Fitting an antibody Fv to a Burkholderiaceae surface antigen domain

The chemical problem at this site was one of mixed character. Its helices placed leucine and alanine beside amides and arginines, while the neighbouring loops added lysines, a tryptophan and more leucine. A binder had to cover the greasy parts without leaving the polar groups short of partners.

The target was a surface antigen domain-containing protein from Burkholderiaceae, possibly just one domain of it: MHIRSSSYGRLGRLGRRQLQLAVCSVFLSYAAGSYAANLGFLMNTPISYMKQRDLQQLNRAARMALDSKQDGEALDWNNDGTGNSVHVEGTITPLNTRKDGDRSCRTLAIVAKAKGQTQTWAPTACKDDAPDSKWQLLKQ

The starting binder was an antibody Fv: VH: EVQLVESGGVLVKPGGSLKLSCAASGFTFDDHFMSWVRQTPEKRLEWVATIGDFLSNLYYTDDVKGRFTVSRDNARNNLFLQMSHLRSEDTGIYYCSRTGDDGSFDFWGRGTTLTVSS VL: DIQMTQSPTSLSVSVGETVTITCRISENINNYLAWYQQKEGKSPQLLVYAASNLADGVPSRFSGSGSGTQYSLKINSLQSEDFGNYYCQHNKQYPLTFGGGTKVEIK

Co-folded model of the target and the binder:
């Protein structure tokens, strides 16, 4: 299991203040949307090669990991069968399962590999205790 | 049967804000990517935004980045488009669309009309 | 951005004629192309996906063809309900873009 740690937060106490001055609450959605679109200019990353069918296959694997894997237990995934000529593969590992009020939350460590590059990220998903509830990501 | 019903389109002054909604039914909403597509008064179609079914897969056309935010509520089968800093060029009919497994827009709502005018 | 050039811009035709609409693309899109029909006052509807597959309920007089950077939509023996606007669209990569549209109208 490989979780990328960001050390920039420790280096930039003034950087954290500048980030706060960027009015994060108003532009969080903008930043997330711009972030997803701006990461599109990183054209040689594993995610940049993925099309909708690839992303749907990744999302199904993520839901399977949330439902069936223990914390620290990786689920292997790949984009076989999607018709994409670029092979993408990786792992999804649930972490940090916890209760948050009336819901259960888990962090997913997601690894994607393509063309000799590796990309990692770690979203958090939560599910209410209700019988028909579904996993949903915390704020985007 | 698949149904997509958009609402919230009105007349807004330039610089204004507005939130569009789309109510979905007749399919498993949280299994599908959802998109907003707009049609200009000149009848051109322009893709606006796409949101993935689960992992925060957010995509925007360049001219709306920083101004528009797409979101979804999978528990209530709703898609949203929060718009700010509206310009006259944002005028048009806004369609909610479902993205099929092949990446095409296989179902479209009836549209809601946004007019941005002083 | 992938540029899409749709031709012709408009057609004036009679019922029973065969119509061909062409979409030229600035790069190879590997058949990630769809065609849409929009009748007057209605929302767009999917006709063709993945360049050549008819969507459910689309009459067999419609066909999609092409590869690489050039694709076509053909309407054999055009019917009165086929008048309207037609759009090509690629879904190869973001951003997604549409052709400029083709108006097919009664002669």
């Amino acid at each position: 299991m490989h979780i990328r740690s960001s050390s920039y937060g420790r280096l930039g106490r003034l950087g954290r203040r500048q980030l706060q001055l960027a009015v994060c609450s108003v532009f969080l959605s903008y930043a997330a949307g711009s972030y997803a679109a701006n990461l599109g200019f990183l054209m040689n990353t594993p995610i940049s090669y993925m099309k909708q069918r690839d992303l749907q296959q990744l999302n199904r694997a993520a839901r399977m990991a949330l439902d069936s894997k223990q914390d620290g237990e990786a689920l292997d995934w790949n984009n076989d069968g999607t018709g994409n000529s670029v092979h993408v593969e990786g792992t999804i590992t649930p972490l940090n399962t916890r209760k948050d009020g009336d819901r259960s939350c888990r962090t997913l460590a997601i690894v994607a590999k393509a063309k000799g590059q590796t990309q990692t990220w770690a979203p958090t998903a939560c599910k209410d205790d209700a019988p028909d509830s579904k996993w949903q990501l915390l704020k985007q | 049967e698949v149904q997509l019903v958009e609402s919230g389109g009105v007349l807004v002054k330039p610089g204004g804000s507005l939130k569009l909604s789309c109510a979905a039914s007749g399919f498993t909403f949280d299994d599908h990517f959802m998109s907003w597509v707009r049609q200009t008064p000149e009848k051109r179609l322009e893709w606006v935004a796409t949101i993935g079914d689960f992992l925060s897969n957010l995509y925007y056309t360049d001219d709306v980045k920083g101004r528009f935010t797409v979101s979804r509520d999978n528990a209530r089968n709703n898609l949203f488009l929060q718009m700010s800093h509206l310009r006259s060029e944002d005028t048009g009919i806004y369609y909610c669309s479902r993205t099929g497994d092949d990446g095409s827009f296989d179902f479209w709502g009836r549209g809601t009309t946004l007019t941005v005018s002083s | 951005d992938i540029q899409m050039t749709q031709s012709p811009t408009s057609l004036s035709v009679s019922v029973g004629e065969t119509v061909t609409i062409t979409c030229r693309i600035s790069e190879n899109i590997n058949n990630y192309l769809a065609w849409y029909q929009q009748k007057e006052g209605k929302s767009p509807q999917l006709l063709v996906y993945a360049a050549s597959n008819l969507a459910d309920g689309v009459p067999s007089r419609f066909s999609g063809s092409g590869s690489g950077t050039q694709y076509s939509l053909k309407i054999n023996s055009l019917q009165s309900e086929d008048f309207g606007n037609y759009y090509c669209q690629h879904n190869k990569q973001y951003p997604l873009t549409f052709g400029g549209g083709t108006k097919v109208e009664i002669k």

All structures and binding effects here were computed with a model, and none was measured. The prefixes H: and L: mark the binder's heavy and light chains, and residues without a prefix belong to the target. Numbering runs sequentially along each chain, with no antibody scheme applied. A script chose the substitutions and made them on the current lead, which at first was the starting Fv.

Design 1 was H:F33L + H:D53H + H:N57Q. H:Phe33, in CDR-H1, had rested against the target's helical residues Gln52, Leu55 and Gln56, while H:Asp53 and H:Asn57, in CDR-H2, had both hydrogen-bonded to Asn59. The prediction placed this design below the current lead. It gave no reliable binding geometry. Shrinking the aromatic ring while changing both partners of Asn59 may have disturbed too much, but no one substitution could be blamed.

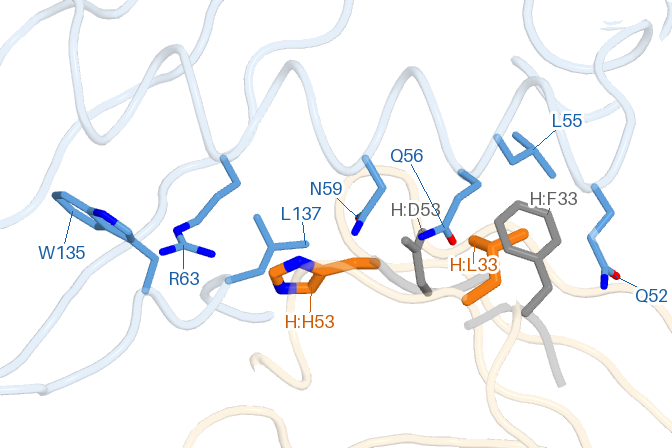
H:F33L and H:D53H near Gln52, Leu55, Gln56 and Asn59, with old side chains in gray, new ones in orange and target residues in blue. The close-ups each come from a single predicted structure, whose polar contacts are dashed; the text follows the consensus of the predictions, so the two can differ.

Design 2 was H:F33W + H:F54D + H:Y59D. H:Phe33 had covered the helix around Leu55, which H:Tyr59 also touched. H:Phe54, in CDR-H2, had lain among Asn59, Ala62, Arg63, Leu66, Ala125, Trp135 and Leu137. This binder was predicted to bind more weakly than the current lead, and its placement was uncertain. Carboxylates are costly to bury against nonpolar surface, a plausible explanation, although the larger tryptophan could also have contributed.

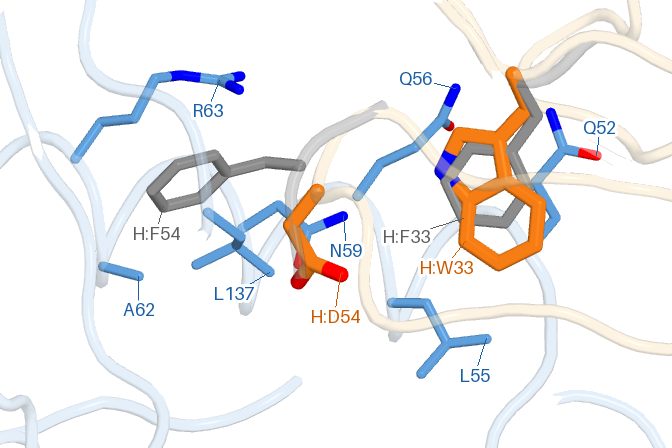
H:F54D and H:F33W overlaid on the earlier pose, near Leu55, Gln56, Ala62, Arg63 and Leu137.

Design 3 was H:L55D + H:T99G + H:G100K. H:Leu55 had nestled against Leu58, Asn59, Ala62, Ile110 and Leu137. In CDR-H3, H:Thr99 had touched Gln52, and H:Gly100 had made a backbone hydrogen bond with it. Carrying these substitutions, the binder was expected to bind worse than the current lead. The model could not place it with confidence. I suspected the charge introduced into a hydrophobic patch, but the CDR-H3 changes were not tested separately.

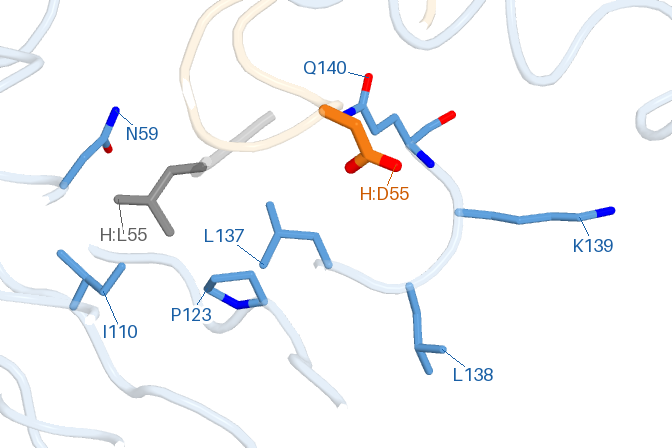
H:L55D overlaid on the earlier pose, near Asn59, Ile110, Pro123 and Leu137.

Design 4 was H:D31L. H:Asp31, in CDR-H1, had only grazed Gln56 and Arg63. Predicted affinity worsened, and no dependable complex emerged. Such light contacts did not explain the result, though an acid near Arg63 may have supplied an attraction that leucine could not.

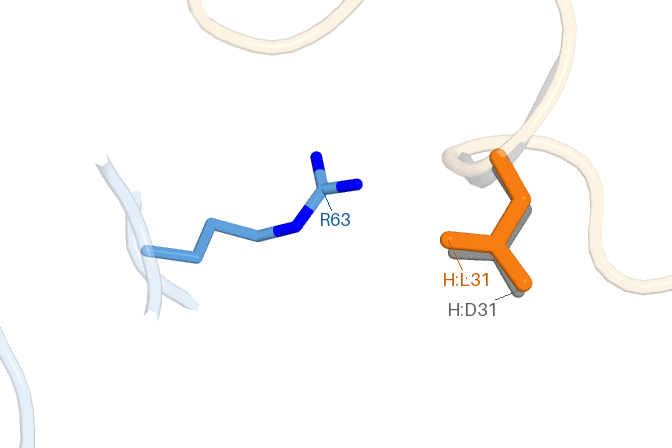
H:D31L overlaid on the earlier pose, beside Arg63.

Design 5 was H:D30E. H:Asp30, in CDR-H1, had leaned on Lys134 in a target loop and formed a salt bridge with it. The model's estimate was that binding stayed about the same, so the lead was retained. The longer glutamate still touched Lys134, but the salt bridge disappeared, as did the contact between L:Tyr32 and Lys51. That ion pair therefore seemed to contribute little.

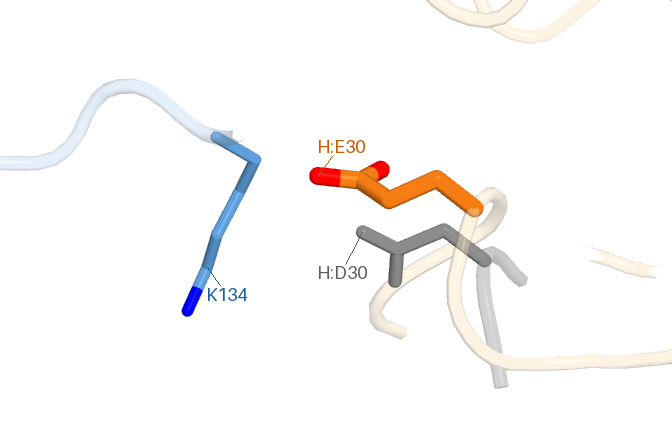
H:D30E beside Lys134.

Design 6 was H:F54I + H:D102W. H:Phe54 had occupied the patch around Ala62, Leu66 and Trp135, while H:Asp102, in CDR-H3, had just brushed Arg53. The computation ranked the pair below the current lead, without settling on a pose. Either the smaller side chain in the patch or the exchange of an acid for a bulky indole near Arg53 could have been responsible.

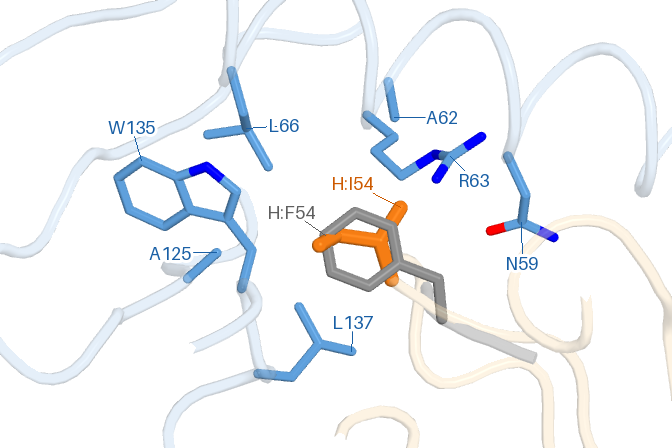
H:F54I among Asn59, Ala62, Arg63, Leu66, Trp135 and Leu137.

Design 7 was L:Y32R. L:Tyr32, in CDR-L1, had lain against Lys51 in a target loop. This binder was predicted to hold on more weakly than the current lead, and its docking was ambiguous. An aromatic ring can accommodate a lysine side chain, whereas arginine probably set one positive charge against another.

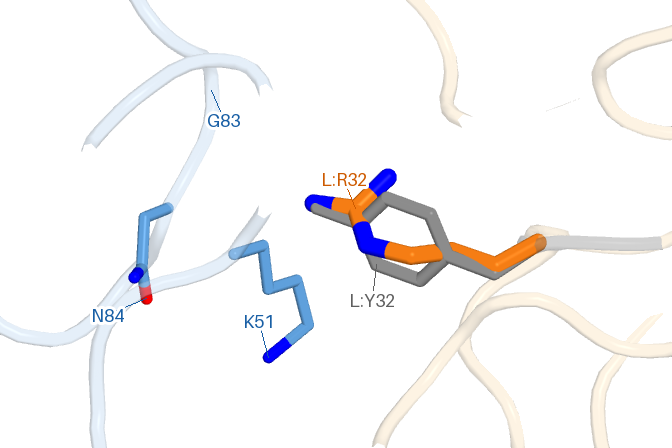
L:Y32R overlaid on the earlier pose, near Lys51, Gly83 and Asn84.

Design 8 was H:D53P + H:T99V. H:Asp53 had touched and hydrogen-bonded to Asn59, and H:Thr99 had rested on Gln52. With both substitutions, the binder was expected to bind better, and it became the current lead. H:Pro53 stayed against Asn59 and gained a backbone hydrogen bond with Arg63, while H:Val99 kept the Gln52 contact. H:Phe54 and H:Leu55 now made backbone hydrogen bonds with Asn59. In exchange, H:Phe54 stopped packing on Asn59, H:Tyr59 left Leu55, and H:Gly100 lost its bond to Gln52. Proline may have shaped CDR-H2 to present its backbone to Asn59, but its share could not be separated from valine's.

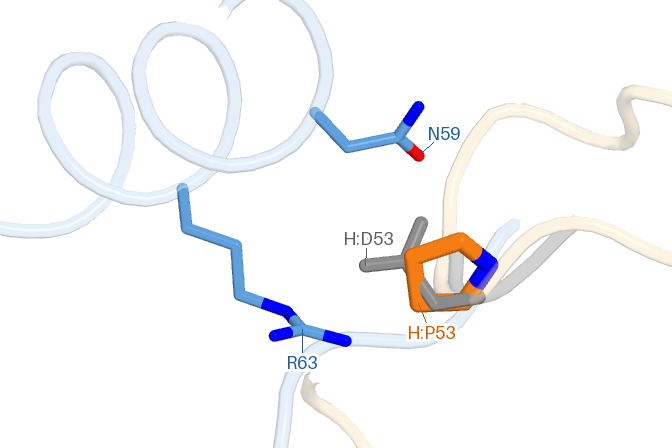
H:D53P beside Asn59 and Arg63.

Design 9 was H:S56Q. H:Ser56, in CDR-H2, had sat just within reach of Ala37, Asn38, Leu39 and Leu137. Predicted affinity fell sharply, and no trustworthy pose was found. The serine's faint contacts offered little explanation, although a longer side chain may have been hard to accommodate there.

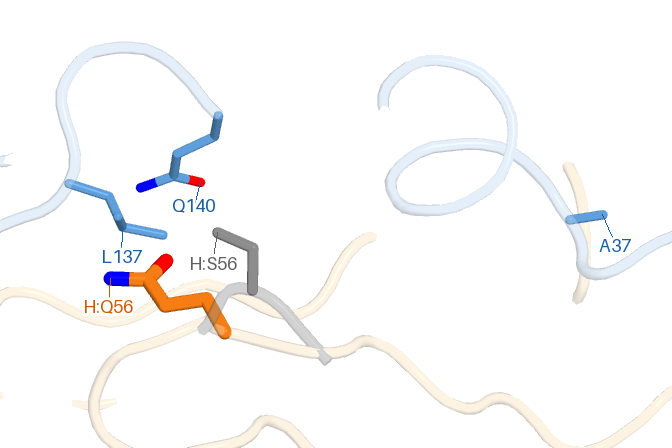
H:S56Q near Ala37, Leu137 and Gln140.

Design 10 was H:L58P. H:Leu58, in CDR-H2, had touched Asn38 and made a backbone hydrogen bond with it. The model suggested weaker binding than the current lead and left the arrangement unresolved. Proline lacks an amide hydrogen and restricts the backbone, so it may have broken that bond or distorted the loop.

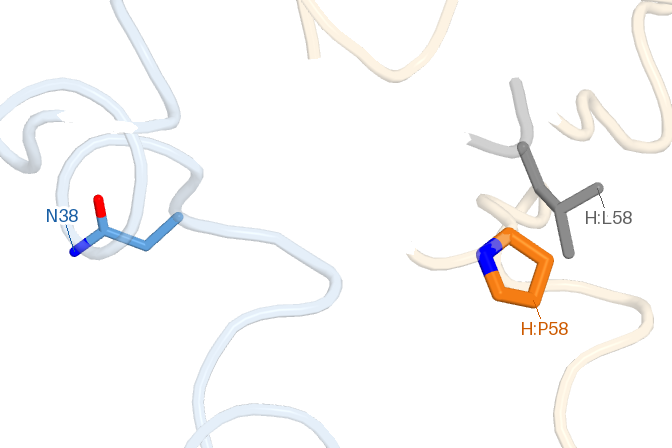
H:L58P beside Asn38.

Design 11 was H:S56W + H:D101N + L:K92Q. H:Ser56 had skimmed the surface near Leu137. H:Asp101, in CDR-H3, had pressed against Arg53 and hydrogen-bonded to Gln56, and L:Lys92, in CDR-L3, had made a backbone hydrogen bond with Lys51. The prediction put this design far below the current lead, with no credible pose. Extra bulk at H:56 echoed design 9, but removing an acid beside Arg53 was another possible cause.

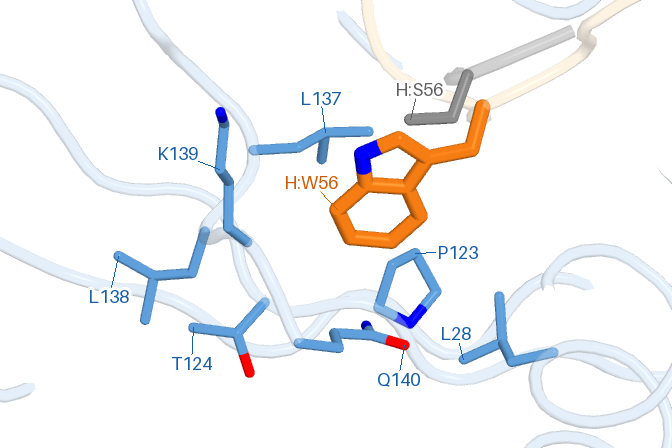
H:S56W near Pro123, Thr124, Leu137 and Gln140.

Design 12 was H:N57Q + H:G100T + L:K92N. H:Asn57 had hydrogen-bonded to Asn59, H:Gly100 had hardly reached Gln52, and L:Lys92 had held its backbone bond with Lys51. This binder was predicted to bind far more strongly, and it became the current lead. The pose shifted. H:Gln57 kept the Asn59 bond, H:Thr100 remained marginal, and L:Asn92 added a side-chain hydrogen bond to Lys51. H:Ser56 bonded to Gln140, and H:Asp101 paired backbone to backbone with Arg53, while H:Pro53, H:Phe54 and H:Leu55 gave up interactions with Asn59. Replacing a positive charge with an amide beside Lys51 made chemical sense, but it was not isolated. H:N57Q had also appeared in design 1, so it was no guarantee of a gain.

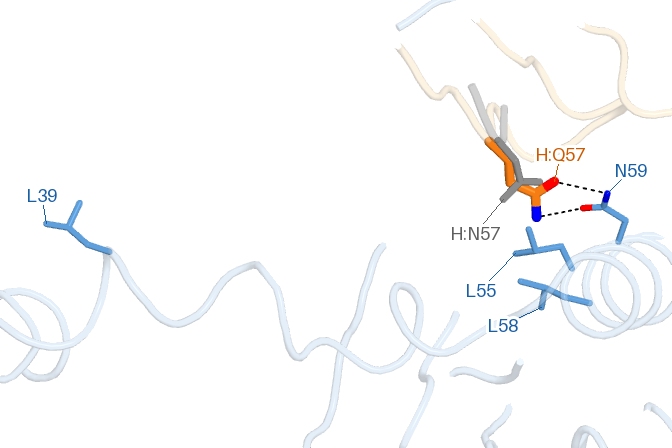
H:N57Q near Leu39, Leu55, Leu58 and Asn59.

Design 13 was H:F54I, this time alone. In the current lead, H:Phe54 had contacted Ala62, Arg63, Leu66, Ala125, Trp135, Gln136 and Leu137. With isoleucine, the binder was expected to bind better, and it took over as lead. The pose moved again. H:Ile54 packed only on Arg63 but made a backbone hydrogen bond with Asn59. H:Phe33 and H:Pro53 settled against Asn59, and H:Asp31 gained a backbone bond with Gln56, while H:Ser56 released Gln140. The smaller side chain may have let the loops seat more closely on the helix. The contrast with design 6 could have reflected either H:D102W or the different background.

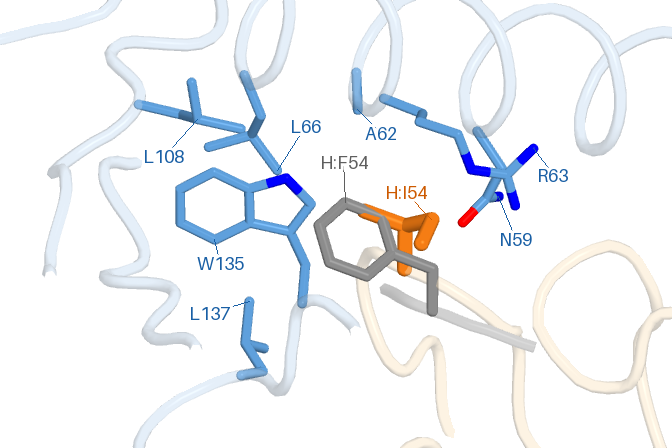
H:F54I near Asn59, Ala62, Arg63, Leu66, Trp135 and Leu137.

Design 14 was H:S56F + H:D101Q. H:Ser56 now rested on Leu137. H:Asp101 had packed on Arg53 and Gln56, hydrogen-bonded to both, and formed a salt bridge with Arg60. Predicted affinity declined relative to the current lead. H:Phe56 still touched Leu137, but H:Gln101 kept only its packing on Gln56. H:Ile54 gained contact with Asn59 as H:Leu55 lost it, and the backbone bonds from H:Asp31 to Gln56 and from framework H:Arg72 to Gln136 disappeared. Losing the aspartate's polar network seemed the likelier cause, though phenylalanine could have played a part.

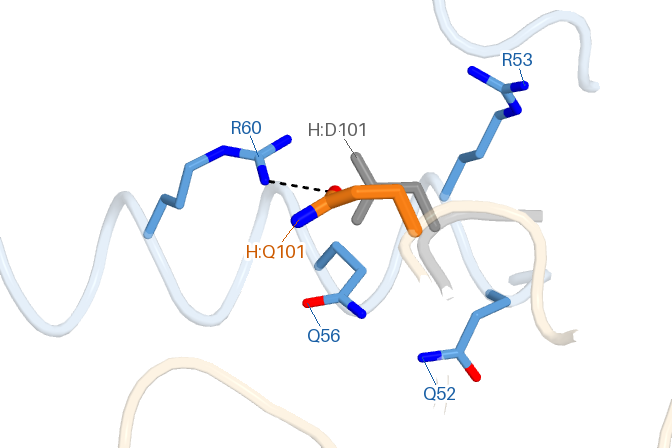
H:D101Q near Gln52, Arg53, Gln56 and Arg60.

Design 15 was H:I54L + H:D101N. H:Ile54 had touched Arg63 and made its backbone bond with Asn59, while H:Asp101 had engaged Arg53, Gln56 and Arg60. The model's estimate was that binding became much weaker than in the current lead. In a shifted pose, H:Leu54 reached Ala62, Arg63, Leu66 and Trp135 but lacked the Asn59 bond. H:Asn101 kept the hydrogen bonds with Arg53 and Gln56, yet lost the packing and the salt bridge. H:Phe33 and H:Leu55 also lost interactions with Asn59, and H:Asp31 with Gln56, while H:Asn74 gained packing on Gln136. Wider hydrophobic contact apparently did not make up for a looser grip on the helix, although the two substitutions could not be disentangled.

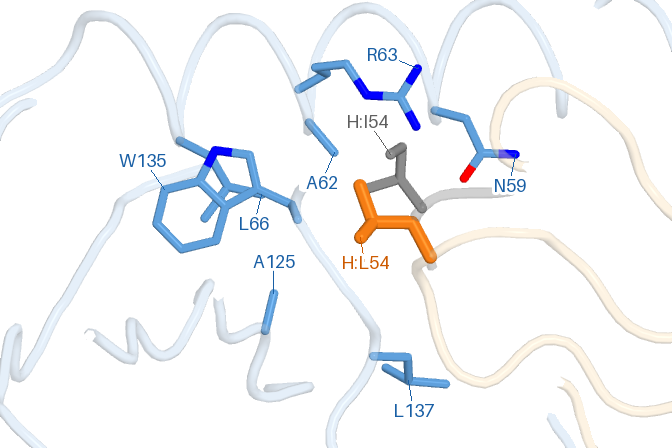
H:I54L among Asn59, Ala62, Arg63, Leu66 and Trp135.

The best binder overall was design 13, which carried H:D53P + H:F54I + H:N57Q + H:T99V + H:G100T + L:K92N. It was predicted to bind far better than the starting Fv, with a confidently modelled interface.

Its sequence was: VH: EVQLVESGGVLVKPGGSLKLSCAASGFTFDDHFMSWVRQTPEKRLEWVATIGPILSQLYYTDDVKGRFTVSRDNARNNLFLQMSHLRSEDTGIYYCSRVTDDGSFDFWGRGTTLTVSS VL: DIQMTQSPTSLSVSVGETVTITCRISENINNYLAWYQQKEGKSPQLLVYAASNLADGVPSRFSGSGSGTQYSLKINSLQSEDFGNYYCQHNNQYPLTFGGGTKVEIK

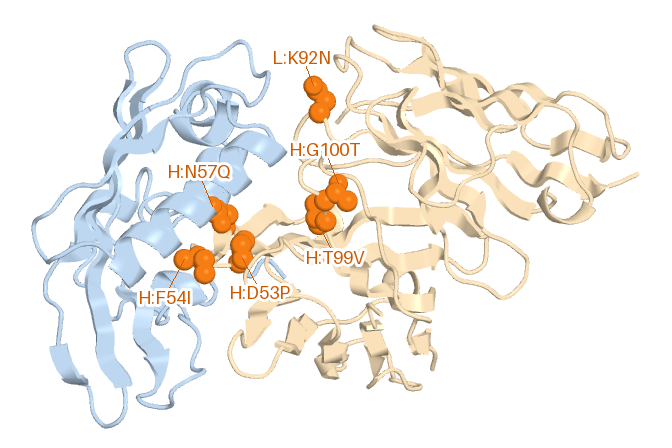
The whole final complex, with the target in pale blue, the binder in pale orange and the side chains that differ from the start as orange spheres.

What the predictions favored, then, was a close fit along the helical face from Gln52 to Arg63, centred on Asn59. That amide met H:Phe33, H:Pro53 and H:Gln57, and made backbone hydrogen bonds with H:Ile54 and H:Leu55. The nonpolar surface suited leucine at H:55, against Leu58, Ala62 and Ile110, and in the later pose isoleucine did better than phenylalanine at H:54. H:Val99 covered Gln52, and framework H:Arg72 and H:Asn74 supported the edge at Trp135 and Gln136.

The basic residues favored acidic or neutral partners: aspartate at H:31 for Arg63, aspartate at H:101 for Arg60 and its neighbours, and L:Tyr32 with L:Asn92 around Lys51. H:30 accepted either acid. The predictions argued against leucine at H:31, arginine at L:32, proline at H:58 and enlarging H:Ser56. Acids at H:54 or H:55 and neutral amides at H:101 also looked unfavorable, though these were only ever tested alongside other substitutions.